The target is a DUF1971 domain-containing protein from Alphaproteobacteria.

Target sequence: MAATLPEPVKKYAESPIFTEQTVPKKLTREHDTKPGVWGRLIVLKGELDFVIPGLPAITDRIDIHAPAIIEPTVLHYLVLDGPVTFKIEFLK

Starting minibinder sequence: SNSGKITKEEARKMLEDFEKNFEKFVKEFAKEKGITTEEAREQFVEEHREDIEEAYEMYVEYIKDNVKQ

All structures and binding changes here are computed from models of the interface, and none is measured.

The first mutant changes the binder's Lys24 to Arg, and predicted binding is about unchanged. This residue, in the first helix, lies near the like charge of the target's Lys11. Arginine adds a salt bridge to the target's Glu14 but remains close to Lys11, which may limit any gain. Lys24 stays.

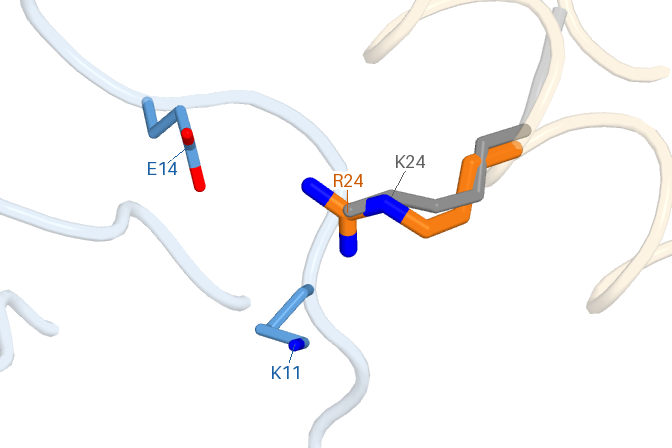
Lys24 to Arg beside the target's Lys11 and Glu14, with the old side chain gray, the new one orange and target residues blue. Only one of the repeated predictions is pictured each time, with dashes for its possible hydrogen bonds; the text goes by what most predictions agree on, which may be fewer bonds.

With Met58 to Thr introduced in the binder's second helix, predicted affinity falls. Methionine lies against the target's Ser15, Phe18 and Phe90, whereas the shorter threonine misses Phe18. Several polar contacts also shift elsewhere, but the likely lesson is that spanning both aromatic rings takes a long nonpolar side chain. Met58 stays.

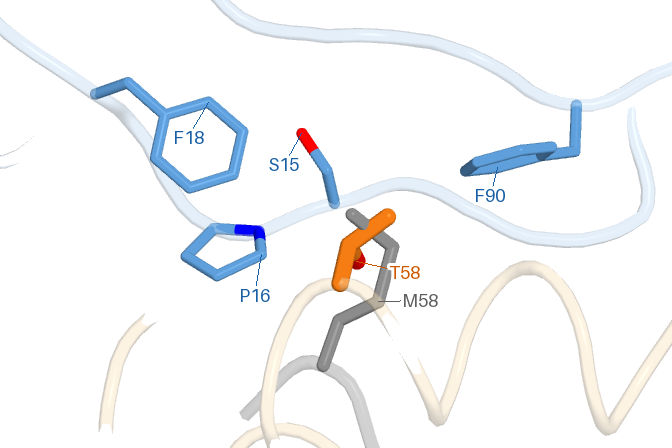
Met58 to Thr with the target's Ser15, Pro16, Phe18 and Phe90.

The modeled interaction with the Phe25 to Trp mutant suffers. In the binder's first helix, phenylalanine covers the target strand from Lys11 to Ala13. Tryptophan keeps those contacts and reaches Glu14 as well, so lost contact does not explain the result. The larger ring may fit the strand less comfortably, and Phe25 is retained.

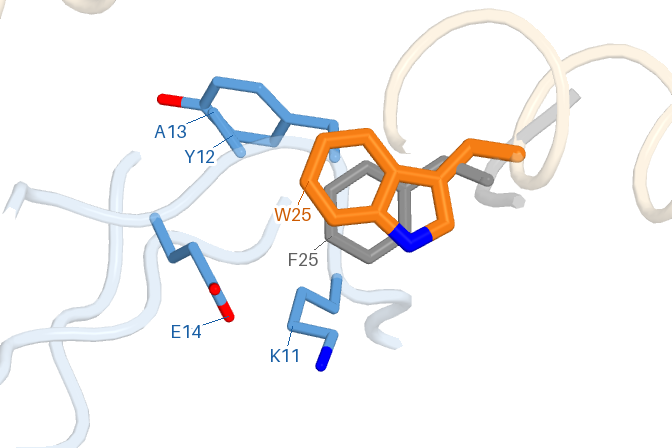
Phe25 to Trp along the target's Lys11, Tyr12, Ala13 and Glu14.

The Glu32 to Gln mutant is predicted to associate about as readily as the best design so far. Glutamate, in the binder's first helix, only grazes the target's Lys10, and neutral glutamine rests against it more fully. Neither the charge nor the closer contact seems to matter much, and Glu32 stays.

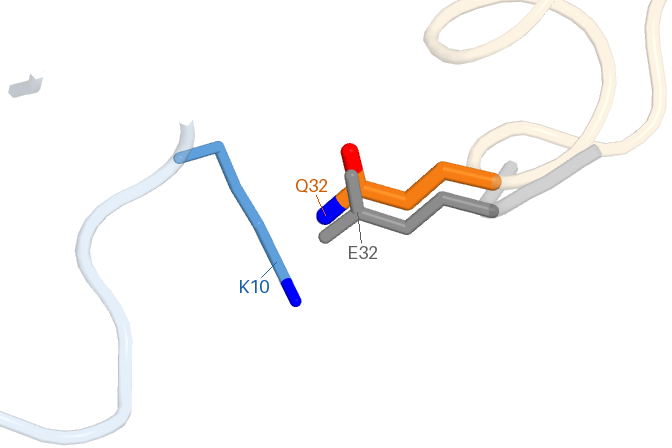
Glu32 to Gln beside the target's Lys10.

The modeled complex suggests that His48 to Tyr, in the binder's second helix, tightens binding. Both rings contact the target's Tyr12 and Lys92, and the binder's Asn21 actually loses a hydrogen bond to the target's Glu14. The gain may therefore lie in the quality of the fit, since tyrosine offers a broader face to an aromatic ring and a lysine's hydrocarbon stem. This mutant becomes the best design so far.

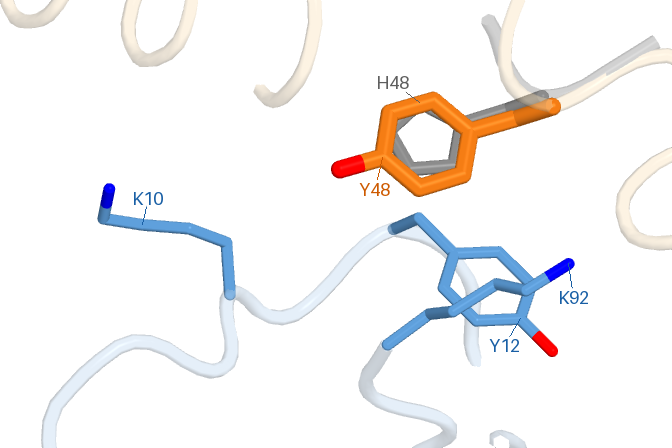
His48 to Tyr with the target's Lys10, Tyr12 and Lys92.

After Ser3 to Asn and Glu50 to Asp together, predicted binding is essentially unchanged. Position 3, in the binder's opening loop, skims the target's Gln21 with either side chain. In the second helix, the shorter aspartate gives up a salt bridge to the target's Lys34, perhaps cheaply because the binder's Asp51 and Glu54 can also pair with that lysine. Neither mutation is kept.

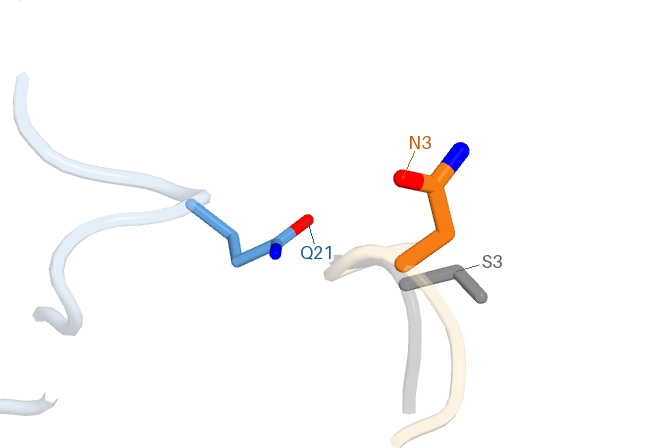
Ser3 to Asn near the target's Gln21.

With Glu32 to Gly and Ala55 to Gln introduced, predicted affinity falls sharply. Glycine gives up the contact and salt bridge that Glu32 makes with the target's Lys10 in the Tyr48 design, and it may weaken the first helix. In the second helix, glutamine presses on the target's Ala13 and Phe90, which alanine only brushes, and may be too long or polar for that spot. Either could be responsible, and both are dropped.

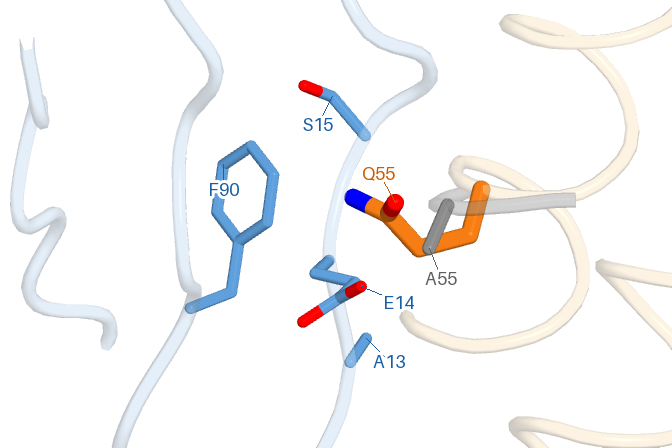
Ala55 to Gln with the target's Ala13, Glu14, Ser15 and Phe90.

The modeled interaction with the Val45 to Thr mutant is largely unaffected. This position in the binder's second helix makes no lasting contact with the target, before or after, and threonine is close to valine in shape. Val45 stays.

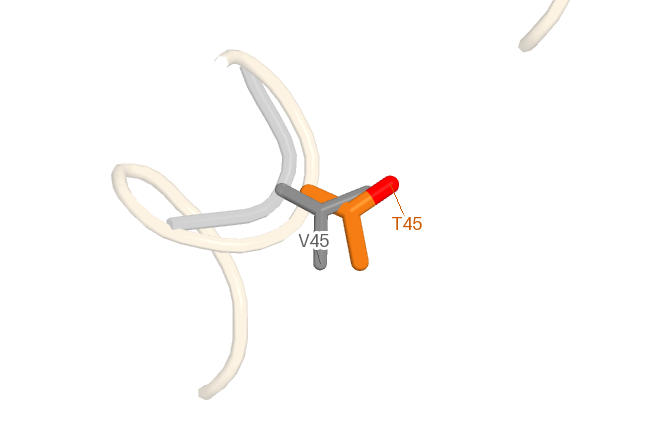
Val45 to Thr, with no target residue close enough to be drawn.

The Glu32 to Asp mutant is expected to bind about as readily as the best design so far. Aspartate keeps the salt bridge to the target's Lys10 but no longer lies against its side chain. Taken with the glutamine mutant, this suggests that neither exact length nor charge is critical here. Glu32 is retained.

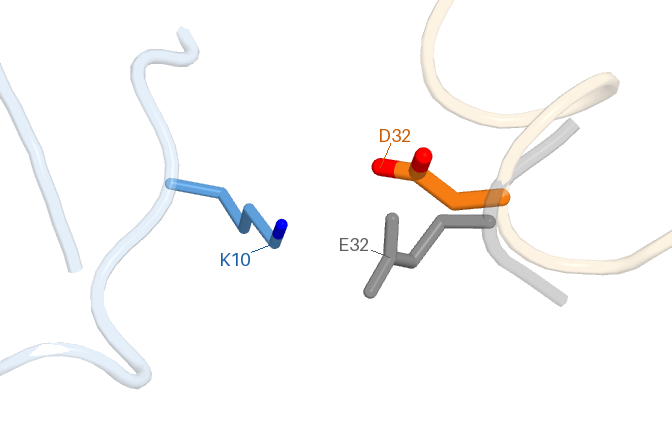
Glu32 to Asp beside the target's Lys10.

Modeling suggests that Thr37 to Val together with Ile52 to Leu tightens binding. Both sit in the binder's second helix, where position 37 stays clear of the target and position 52 only grazes the target's Tyr12 with either residue. The contacts do not explain the gain. Leucine suits a helix better than isoleucine, so the binder's own structure may benefit, but neither mutation is tested alone. Both are carried forward with Tyr48 in the new best design so far.

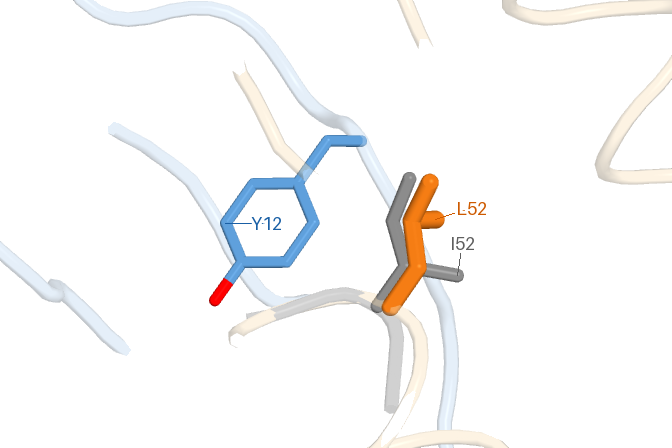
Ile52 to Leu near the target's Tyr12.

After Asp51 to Asn and Tyr59 to Phe, predicted binding is greatly reduced. In the binder's second helix, Asp51 touches the target's Tyr12 and forms salt bridges with Lys34 and Lys92. Asparagine loses Tyr12 and both bridges, instead contacting the target's Val37 and hydrogen bonding to the backbone of Phe90 and Leu91. Phenylalanine still lies on the target's Ser15 and Pro16 but lacks the hydroxyl that bonds to the backbone of Glu14 and Ser15. Both losses could contribute, and neither mutation is kept.

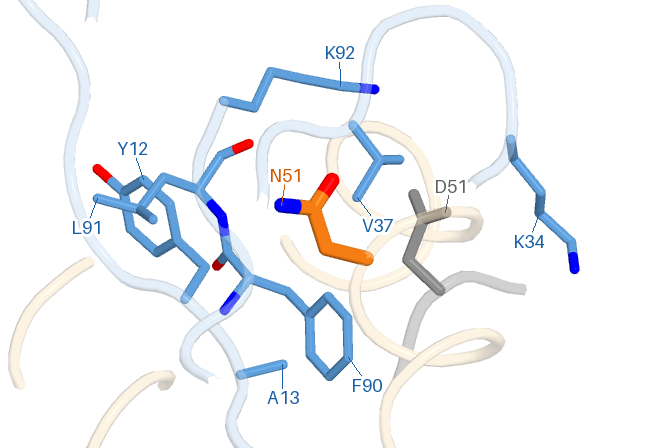
Asp51 to Asn amid target residues including Tyr12, Lys34, Phe90 and Lys92.

With Glu38 to Lys and Ala55 to Val introduced in the binder's second helix, predicted affinity holds steady. The charge reversal lies away from the target. Valine makes fuller contact than alanine with the target's Ala13 and reaches Phe90, so there appears to be room for a compact nonpolar group, though no evident reward. The pair is not carried forward.

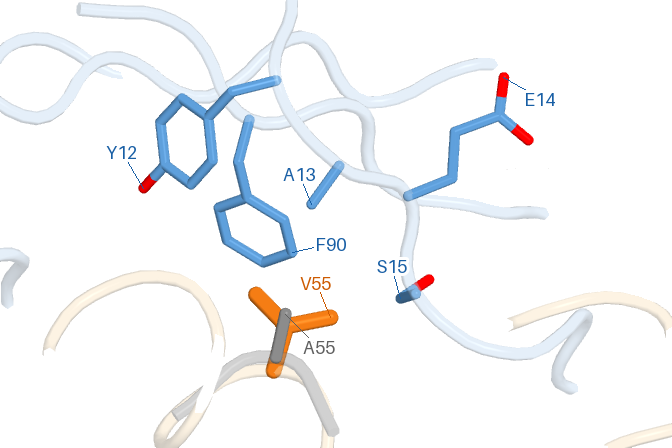
Ala55 to Val amid target residues including Ala13 and Phe90.

The modeled interaction with the mutant carrying Ser1 to Asn and Asn66 to His suffers badly. The binder's first residue makes no stable target contact in either form, and position 66, at the end of the second helix, touches the target's Thr22 in both. Elsewhere, the binder's Tyr62 loses the target's Pro16, and Glu50 replaces Glu54 in pairing with the target's Lys34. The bulkier histidine may shift the helix, although these contacts hardly account for so large a drop. Both mutations are dropped.

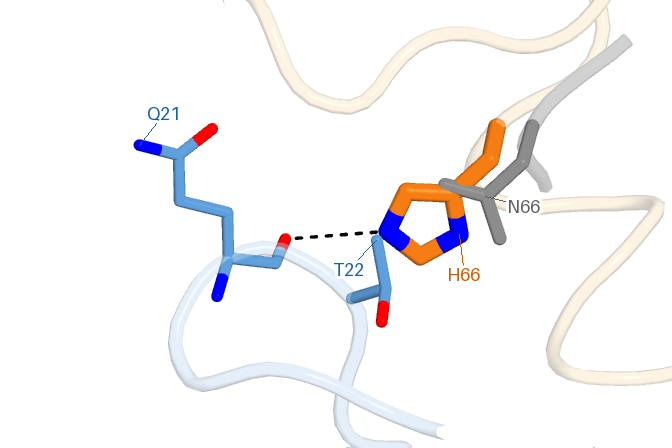
Asn66 to His beside the target's Gln21 and Thr22.

The Asn21 to Tyr mutant is predicted to associate less readily than the best design so far. Asparagine, in the binder's first helix, now only brushes the target's Glu14, while tyrosine lies against it. A bulky ring may shield that carboxylate from water without compensating for it. Asn21 stays.

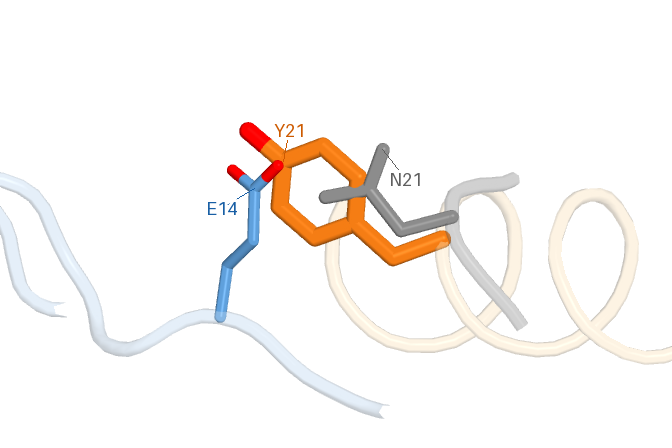
Asn21 to Tyr beside the target's Glu14.

The modeled complex suggests that Glu54 to Tyr with Tyr62 to His, both in the binder's second helix, loosens binding considerably. Position 54 trades its salt bridge with the target's Lys34 for contact with Phe90. His62 still meets the target's Pro16, Phe18 and Thr22, but with a smaller, more polar ring, and the binder's Met14 loses Pro16. The lost charge pair and thinner cover over this target loop are both plausible causes. Neither mutation is kept.

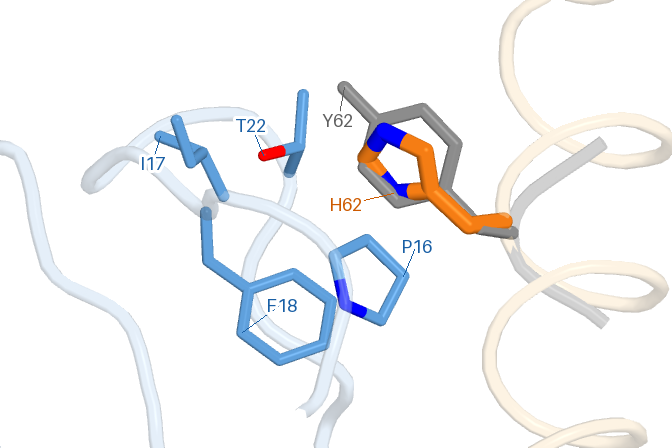
Tyr62 to His with the target's Pro16, Ile17, Phe18 and Thr22.

After Met14 to Glu and Asp51 to Asn, predicted binding is reduced. In the binder's first helix, methionine rests on the target's nonpolar Pro16, which charged glutamate scarcely reaches. Asn51 again exchanges the two salt bridges for hydrogen bonds to the target's backbone, and the binder's Tyr59 loses its own backbone bonds despite being unmutated. Both Asn51 mutants fare worse, which points to the value of the charge without isolating it. Both mutations are dropped.

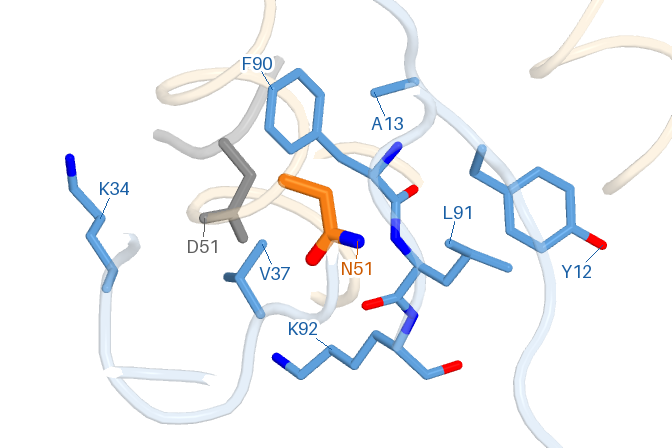
Asp51 to Asn with nearby target residues including Lys34, Val37, Leu91 and Lys92.

The best design overall carries Thr37 to Val, His48 to Tyr and Ile52 to Leu. Its interface is modeled with confidence, and it is predicted to bind far better than the starting design.

Final sequence: SNSGKITKEEARKMLEDFEKNFEKFVKEFAKEKGITVEEAREQFVEEYREDLEEAYEMYVEYIKDNVKQ

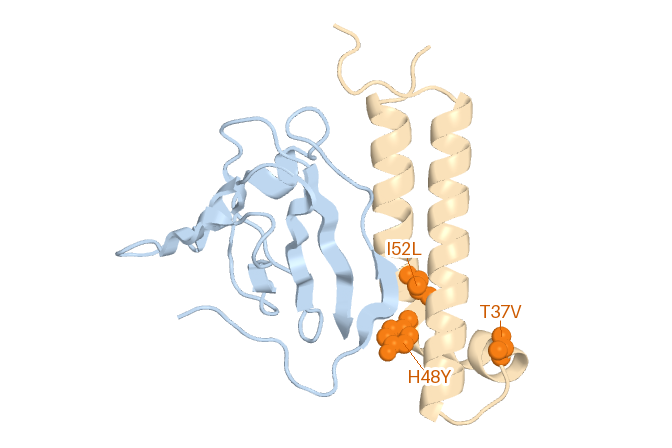
The whole final complex, with the target pale blue, the binder pale orange and the side chains that differ from the start as orange spheres.

The predictions favor a binder that covers the target from Lys11 to Phe18 with well-fitted aromatic and nonpolar side chains. The binder's Phe25, Phe44 and Tyr48 gather around the target's Tyr12, and single mutations favor phenylalanine over tryptophan at 25 and tyrosine over histidine at 48. Position 58 does better with a long methionine that reaches both Phe18 and Phe90 of the target. The binder's Met14, Tyr59 and Tyr62 cover the target's Pro16, with the Tyr59 hydroxyl bonding to the neighboring backbone, while acidic side chains at 51 and 54 meet the target's Lys34 and, from 51, Lys92. Support for these five, for a small Asn66 against the target's Thr22, and for the binder's Val37 and Leu52 comes from paired mutations and is less specific.

Binder positions 24, 32 and 45 tolerate conservative changes. The predictions argue against shortening Met58 or enlarging the side chains at 21 and 25, and more cautiously against removing the charges at 51 and 54, placing glycine at 32 or putting a long polar side chain at 55. Extra contact alone is a poor guide on this surface, since several mutations touch more of the target with no predicted gain in binding.